# Designing a Minibinder for a DivIVA Domain: A Round-by-Round Workshop

The target is a DivIVA domain-containing protein from Leucobacter. The binder is a minibinder of 84 residues.

Target sequence: MSARADLAQRIISQQFRTSKYSGRYDLGDVDAFLDDLAQQVGAGVPGDELARAAVQSRFKVMAWFRVGYLVDDVDDFIDELVQQLRSLPEASPHRDDQP

Starting binder sequence: SKMKRLKEFRMLYKPAIYAAWDEVDASGLSDETKELLYDTIDEIYLTLNSIYAPLWIEISQEIEARRAAAGGGGADADADADAD

Folding the sequences together gives this model.
């Protein structure tokens, strides 16, 4: 399993606790960002570019009867992702080798 | 491909859930009624996510195993380029 494949699987498999009462992020915002991030990791987008996007990520904080992902769980995961994205090898070039 | 069809499934259900959330947001329904509707929509969404993520992982692992078995060849070994 490559480092990029491992990271993409981690992003997709991550589970966050949910709540209706604590500080929490919009389910759709978080999932849309993470889906897009996992796809770009698998496609070989440079890790420092993806880390920058993760640092800049913002999610709507939920109010009024909406379930969301606990802010602390999401924030902690994003912080870990930033470090892992920065650590990705810059070039696993998909050469047009006549394999 | 299995991955393409799975991604299409998620791209179908996400906008439907978002539209349902928007309908409740825009409604003039009581707070109690909105809470019930949000609870229902959120449960459906989270259930669909619980189906999607393991399938994504399984298919991704199949693609990686194929790539490894083929010796890491070029573009014709790319995951979504395969006719799976």
């Amino acid at each position: 399993m490559s480092a990029r494949a491992d990271l993409a699987q981690r992003i997709i498999s991550q589970q966050f606790r949910t709540s209706k009462y604590s500080g929490r992020y919009d389910l759709g915002d978080v999932d849309a960002f993470l889906d897009d991030l996992a796809q770009q990791v698998g496609a070989g987008v440079p890790g420092d570019e993806l880390a920058r996007a993760a640092v800049q990520s913002r999610f709507k904080v939920m109010a009024w009867f909406r379930v969301g992902y606990l802010v602390d769980d999401v924030d902690d995961f994003i912080d870990e992702l930033v470090q892992q994205l920065r650590s990705l090898p810059e070039a696993s070039p998909h050469r047009d080798d006549q394999p | 491909s299995k991955m393409k069809r799975l991604k299409e499934f998620r791209m179908l259900y996400k906008p439907a859930i978002y539209a349902a959330w928007d309908e409740v947001d825009a409604s003039g329904l009581s707070d109690e009624t909105k809470e019930l509707l949000y609870d229902t929509i959120d449960e459906i969404y989270l259930t669909l996510n619980s189906i999607y993520a393991p399938l994504w992982i399984e298919i991704s692992q199949e693609i990686e195993a194929r790539r490894a078995a083929a010796g890491g060849g070029g573009a014709d070994a790319d995951a979504d380029a395969d006719a799976d």

The target site combines helices and loops. One helix offers Ala5, Ala8, Gln9 and Ile12; another offers Leu27, Gly28, Asp31, Ala32 and Asp35. Loop residues Thr18, Lys20, Phe65, Arg66, Val67 and Tyr69 complete the surface. It is a mixed site, with greasy patches beside both acidic and basic charges.

All structures and binding changes here come from computer prediction; nothing was measured in the lab. Each round mutates the running best, which changes only when a variant is predicted to beat it.

## Helix 2, from the middle to the Gln9 end

Q: Round 1 makes Gln61Arg, late in binder helix 2. The starting design has no settled predicted pose, so the old residue's contacts are unknown. Where does the variant stand relative to the running best in binding the target?

A: Level with it, by prediction, so the starting design stays. Arg61 has no dependable contacts either. The swap adds length and a positive charge, but without a pose its effect can't be traced.

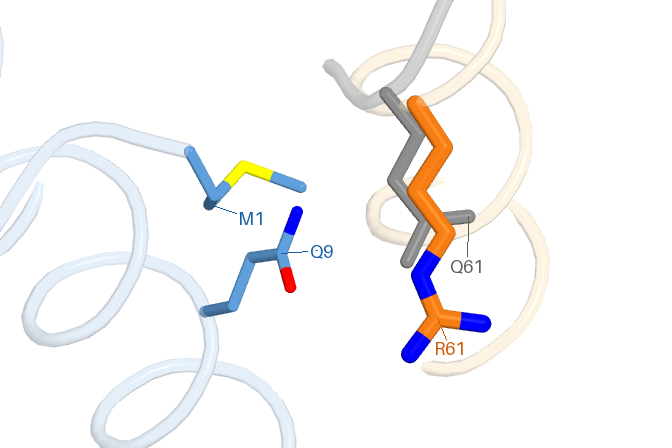
Gln61Arg on the binder, old side chain gray and new one orange, with target residues Met1 and Gln9 in blue. Dashes in these pictures mark polar contacts in a single prediction; only those that persist from model to model count as bonds in the text.

Q: Round 2 joins two helix 2 mutations, Tyr38Phe/Asn49Arg. Neither old residue has a contact we can trust. Is complex formation favoured or disfavoured?

A: Disfavoured, the model predicts, and the running best is kept. There is still no reliable pose. Tyr38Phe removes a hydroxyl and Asn49Arg adds a charge, but this pairing can't say which matters.

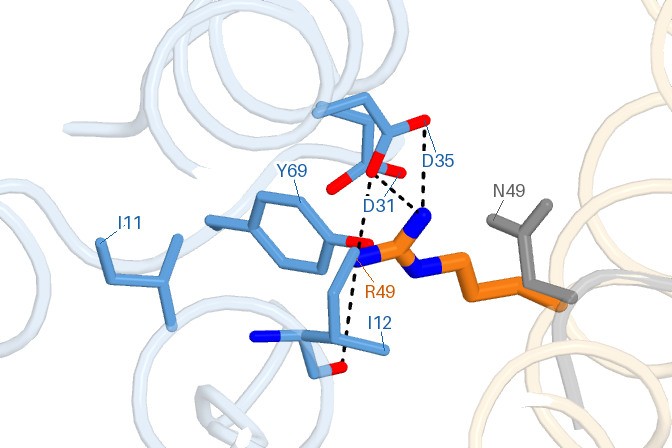
Asn49Arg on the binder, with target residues Ile11, Ile12, Asp31, Asp35 and Tyr69.

Q: Round 3 tries Asn49Arg alone, again with no known contacts for Asn49. Does the variant gain or lose affinity compared with the running best?

A: It is predicted to lose affinity, so the starting design remains. Asn49Arg is therefore unfavourable here even without Tyr38Phe. No confident placement emerges, so the contacts can't tell us why.

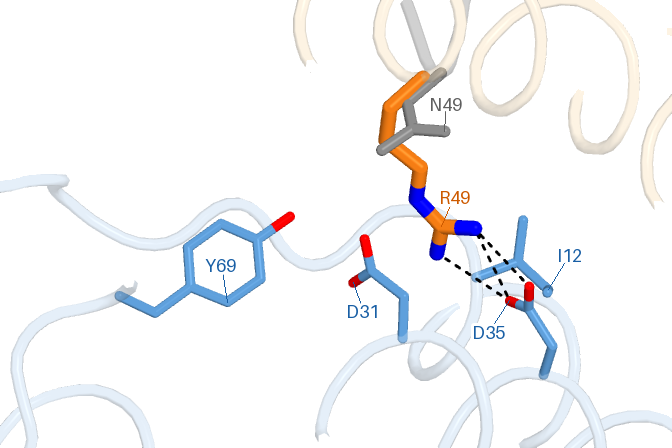
Asn49Arg on the binder, with target residues Ile12, Asp31, Asp35 and Tyr69.

Q: Round 4 makes Ile57Val, further along helix 2. Ile57 has no assignable contacts. How does the mutation affect the binder's recognition of the target?

A: Predicted recognition improves by a large margin, and Ile57Val is carried forward. A confident pose now appears, with Val57 packed against target Gln9. Valine is slightly smaller than isoleucine and just as greasy, which may suit this spot, but so small a trim doesn't obviously explain so large a gain.

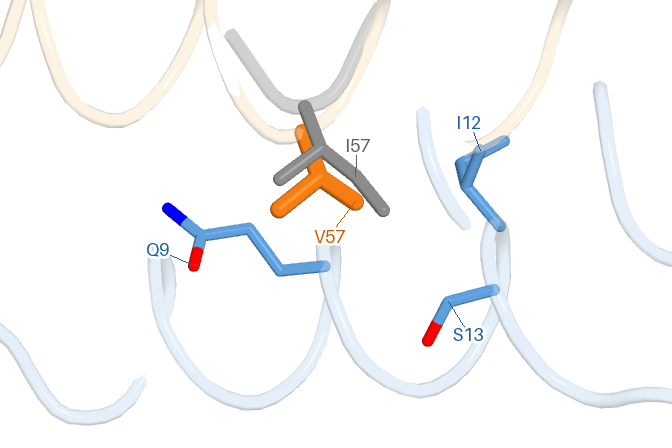
Ile57Val on the binder, with target residues Gln9, Ile12 and Ser13.

## Helix 1 beside Leu27 and Arg66

Q: Round 5 makes Ile17Tyr/Trp21Leu in binder helix 1. Ile17 has no steady target contact, while Trp21 packs against target Leu27 and Arg66. Does the binder bind better with the pair?

A: Yes, better, according to the prediction, and both mutations join the running best. Tyr17 touches Leu27 and Arg66 lightly, and Leu21 grazes Arg66. Elsewhere, binder Tyr45 now packs on target Asp31, while binder Asp42 loses a hydrogen bond to the backbone of Val67. These mixed changes don't clearly explain the gain, and the two mutations share the credit.

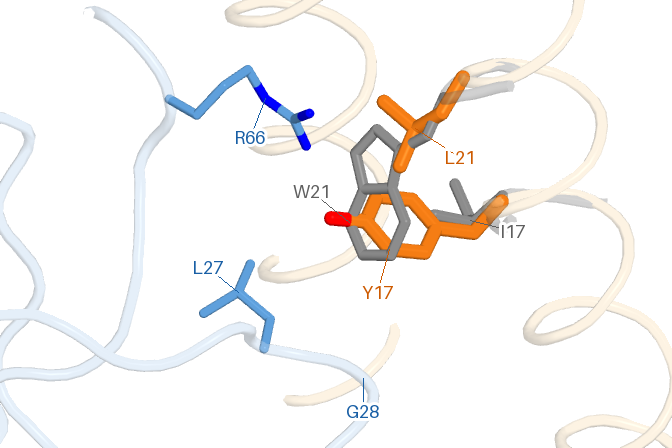
Ile17Tyr and Trp21Leu on the binder, with target residues Leu27, Gly28 and Arg66.

## Helix 2 between Lys20 and Asp31

Q: Round 6 makes Glu35Arg/Asp39Leu. Both old residues form salt bridges with target Lys20, and Glu35 also packs on Phe65. Where does this variant stand against the running best?

A: Far behind it in predicted binding, so the running best holds. Arg35 still packs on Phe65 and Leu39 lies against Lys20, but both salt bridges are gone. New contacts from Leu46 to Thr18 and from Asn49 to Tyr69 come with losses at Val57, Gln61 and Glu64. The likely reason is charge: Lys20 loses two acidic partners and gains a basic neighbour.

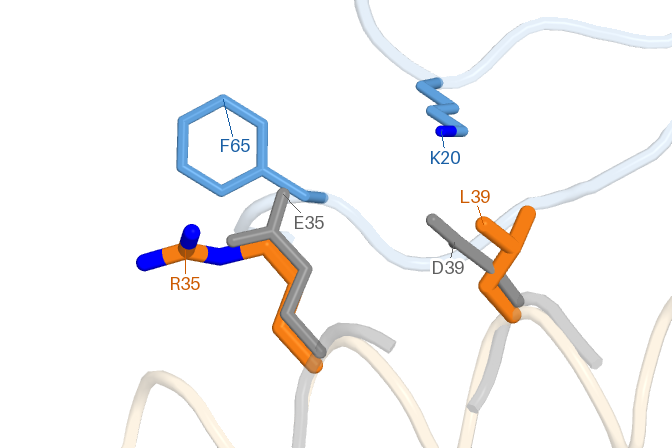
Glu35Arg and Asp39Leu on the binder, with target residues Lys20 and Phe65.

Q: Round 7 makes Asn49Arg/Pro54Lys. Asn49 now hydrogen-bonds to target Asp31; Pro54 has no steady target contact. Is complex formation favoured or disfavoured?

A: Disfavoured, in the model's estimate, and the running best stays. Arg49 packs on Asp31, forms salt bridges with Asp31 and Asp35, and hydrogen-bonds to the backbone of Ile12. Lys54 finds no steady partner. Arg49 looks well occupied, so the contacts don't explain the drop.

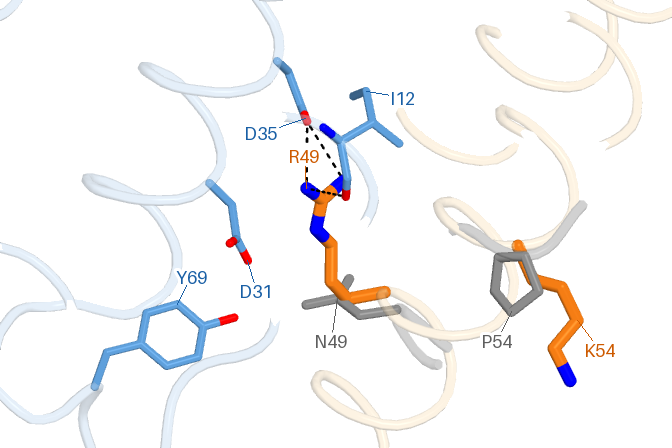
Asn49Arg and Pro54Lys on the binder, with target residues Ile12, Asp31, Asp35 and Tyr69.

Q: Round 8 makes Asp39Gln alone. Asp39 holds a salt bridge with target Lys20. Does the mutation gain or lose affinity?

A: It loses a great deal of predicted affinity, and Asp39 is kept. Gln39 only brushes Lys20. Glutamine is polar but uncharged, so the likely cost is the lost attraction between opposite charges.

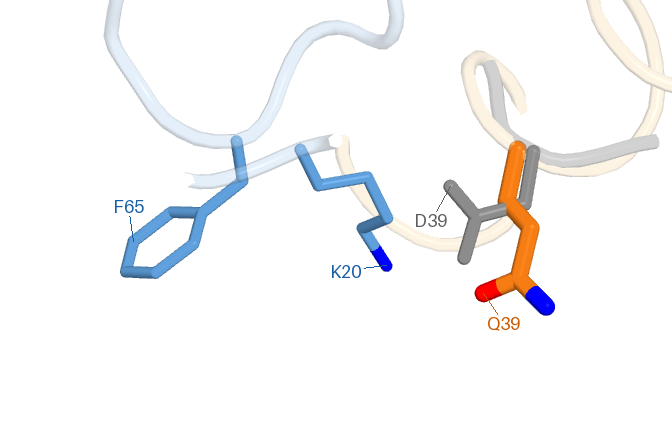
Asp39Gln on the binder, with target residues Lys20 and Phe65.

## Helix 1, helix 3 and the tail

Q: Round 9 makes Tyr17Ala/Asp80Phe, in helix 1 and helix 3. Tyr17 lightly touches target Leu27 and Arg66; Asp80 has no steady target contact. What happens to recognition?

A: Recognition suffers badly in the prediction, and the running best is unchanged. The confident pose disappears, leaving no new contacts to read. Alanine gives up the tyrosine ring and phenylalanine replaces a charge with a greasy ring, but the pair doesn't show which does the damage.

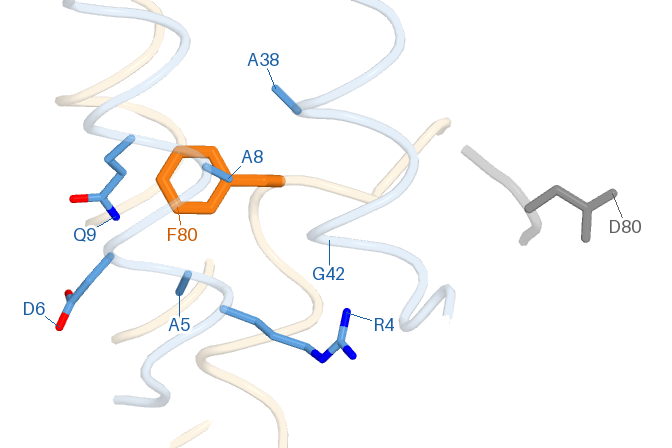
Asp80Phe on the binder, laid onto the earlier design's pose, with target residues Arg4, Ala5, Asp6, Ala8, Gln9, Ala38 and Gly42.

Q: Round 10 returns to Asn49Arg alone, now that Asn49 has a hydrogen bond to target Asp31. Does the binder bind better?

A: No, much worse, the model predicts, so Asn49 stays. Arg49 packs on Asp31 and forms a salt bridge with Asp35, but the old hydrogen bond is lost. Opposite charges meet here, yet the prediction still falls; the contacts at this position don't settle why.

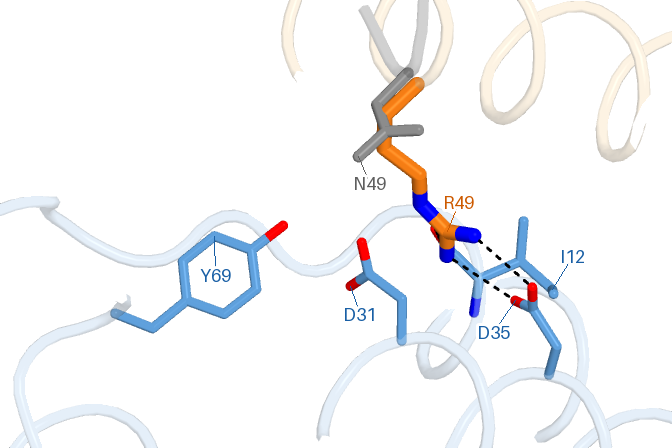
Asn49Arg on the binder, with target residues Ile12, Asp31, Asp35 and Tyr69.

Q: Round 11 makes Gln61Phe/Ala83Ser. Gln61 hydrogen-bonds to target Gln9, and Ala83, in the binder's tail, lightly meets target Gln39 and Gly42. Where does the variant stand?

A: Far behind the running best in predicted binding, so neither mutation is kept. No confident pose survives. Phenylalanine's side chain can't hydrogen-bond to Gln9 as glutamine does, which may contribute, though Ala83Ser changes at the same time.

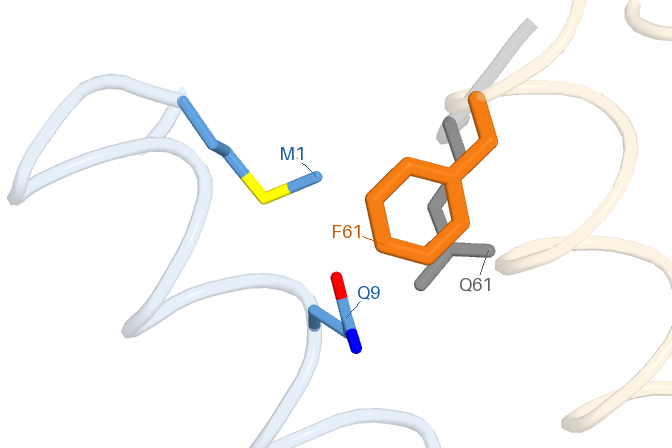
Gln61Phe on the binder, with target residues Met1 and Gln9.

## Around Gly28, Asp31 and Asp35

Q: Round 12 makes Lys14Tyr/Asn49Arg. Lys14, in helix 1, has a salt bridge with target Asp35; Asn49 hydrogen-bonds to Asp31. Is complex formation favoured or disfavoured?

A: Favoured, by prediction, and both mutations enter the running best. Tyr14 hydrogen-bonds to the backbone of Gly28 and packs on Gly28 and Ala32. Arg49 packs on Asp31 and bridges both Asp31 and Asp35. The pose shifts, and Leu46 now packs on Thr18. One plausible reading is that removing Lys14 leaves Asp35 free for Arg49, with no second positive charge competing. Lys14Tyr is not tested alone, so the credit is shared.

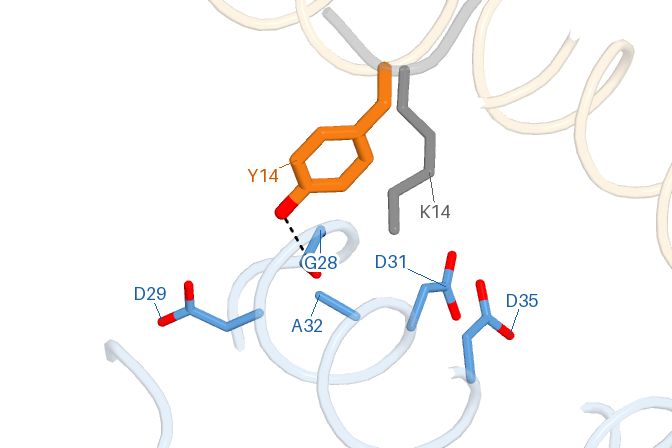
Lys14Tyr on the binder, with target residues Gly28, Asp29, Asp31, Ala32 and Asp35.

Q: Round 13 makes Tyr14Phe/Ser60Pro. Tyr14 has the Gly28 and Ala32 contacts just described; Ser60, in helix 2, hydrogen-bonds to and packs on target Gln9. Is affinity gained or lost?

A: Much affinity is lost in the prediction, and the running best stands. The pose is no longer confident. Phenylalanine lacks tyrosine's hydroxyl, and proline tends to disrupt a helix; either could be responsible, or both.

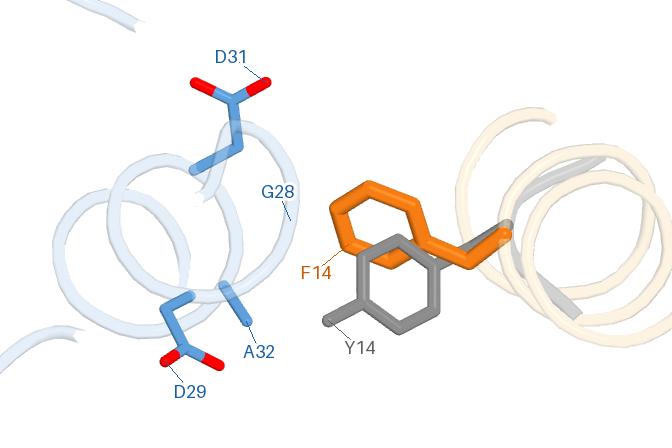
Tyr14Phe on the binder, with target residues Gly28, Asp29, Asp31 and Ala32.

Q: Round 14 makes Tyr14Met/Tyr45Asn. Tyr14 still holds Gly28 and Ala32, while Tyr45 packs on target Leu27 and Asp31 and hydrogen-bonds to Asp31. How does recognition respond?

A: It is expected to suffer heavily, so both tyrosines remain. Met14 packs only on Gly28, and Asn45 just skims Leu27 and Asp31. Binder Asp42 gains a salt bridge with Arg66 and Arg49 a hydrogen bond to the backbone of Ile12, but Tyr18 loses its hydrogen bond to Asp26. Losing two aromatic rings and their hydroxyls probably costs more than these gains return.

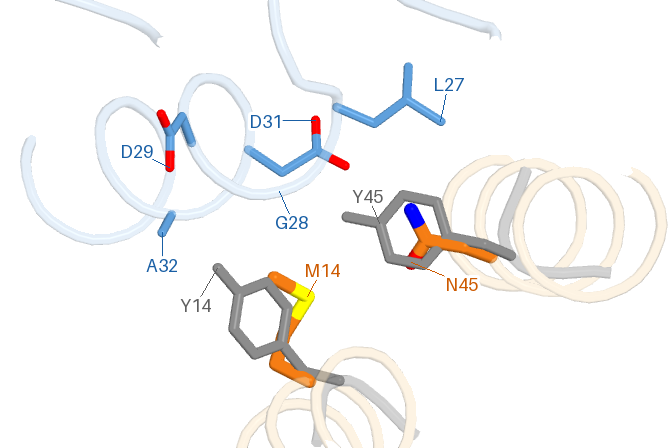
Tyr14Met and Tyr45Asn on the binder, with target residues Leu27, Gly28, Asp29, Asp31 and Ala32.

## The Thr18, Leu27 and Tyr69 patch

Q: Round 15 makes Tyr38Phe/Leu46Phe in helix 2. Tyr38 packs on target Phe65 and Arg66; Leu46 packs on Thr18, Leu27 and Tyr69. Does the binder bind better?

A: No, far worse in the model's view, and the running best is retained. Phe38 makes only slight contact with Arg66. Phe46 keeps all three neighbours, but contacts from Tyr18, Asp42 and Tyr45 are lost elsewhere. Phenylalanine is bulkier than leucine and may disturb the surrounding fit, though Tyr38Phe could also be to blame.

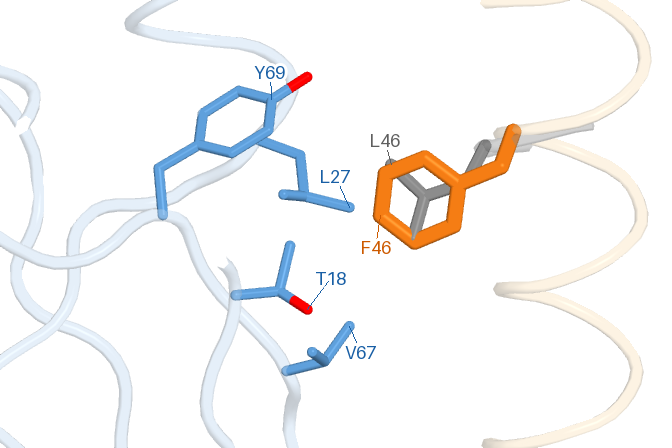
Leu46Phe on the binder, with target residues Thr18, Leu27, Val67 and Tyr69.

Q: Round 16 makes Leu46Phe/Gln61Glu. Leu46 has the same three neighbours, and Gln61 hydrogen-bonds to target Gln9. Where does this variant stand?

A: Well behind the running best, again by prediction, so neither mutation is adopted. Phe46 keeps its neighbours and Glu61 its hydrogen bond. Binder Asp25 gains a salt bridge with Arg66 and Trp56 packs on Ala38, while Tyr18, Glu35 and Tyr38 each lose a contact. The local contacts don't explain the fall; Leu46Phe is a suspect because it features in two poor pairings, but it is never isolated.

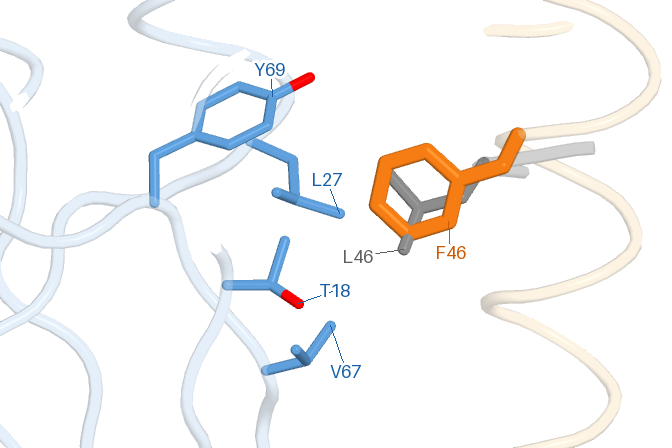
Leu46Phe on the binder, with target residues Thr18, Leu27, Val67 and Tyr69.

## The best design and what this target wants

The overall best is the design from round 12, carrying Lys14Tyr, Ile17Tyr, Trp21Leu, Asn49Arg and Ile57Val. It is predicted to bind far better than the start, with a confident interface.

Final binder sequence: SKMKRLKEFRMLYYPAYYAALDEVDASGLSDETKELLYDTIDEIYLTLRSIYAPLWVEISQEIEARRAAAGGGGADADADADAD

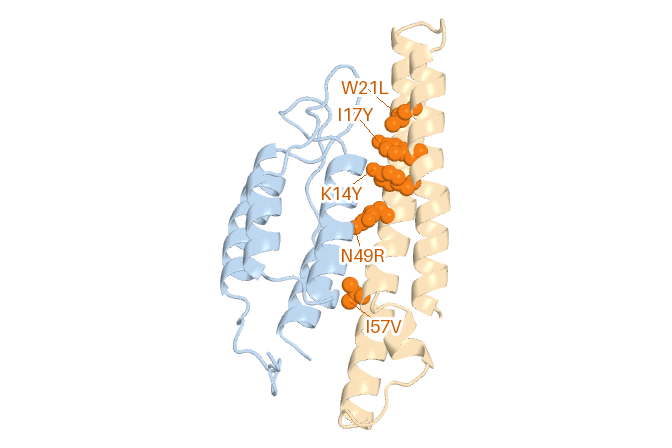
The whole final complex, target pale blue and binder pale orange, with side chains that differ from the start as orange spheres.

The predictions favor acid opposite target Lys20. Binder Asp39 has the clearest case, since neutral glutamine alone costs much predicted binding. Glu35 probably helps too, though it is tested only alongside Asp39.

Opposite the acidic pair Asp31 and Asp35, they favor a positive charge, with a condition. Arg49 does well only when Lys14 becomes tyrosine; with Lys14 present, it scores poorly in every attempt. Arg10 also bridges Asp35 in the final model, so basic groups can share this area, but their arrangement matters.

Near Gly28, tyrosine at 14 looks suitable, offering both a ring and a hydroxyl. Tyr18 adds hydrogen bonds there, and Tyr45 reaches Leu27 and Asp31. Replacements at 14 and 45 fare badly, but always in company, so their separate costs are uncertain.

Along the greasier stretch, leucine at 46 meets Thr18, Leu27 and Tyr69, and extra bulk there looks risky. Valine at 57 packs on Gln9 and Ile12 beside Trp56, and is strongly preferred to isoleucine. Ser60 and Gln61 supply hydrogen bonds to Gln9, so polar side chains seem sensible there.

What to avoid, on these predictions, is stripping acid from the Lys20 side, adding positive charge near Asp35 without checking its neighbours, or placing proline within helix 2 near Gln9, though that last warning rests on a paired test. Above all, a new contact is no guarantee: Arg49 gains salt bridges in rounds where predicted binding falls.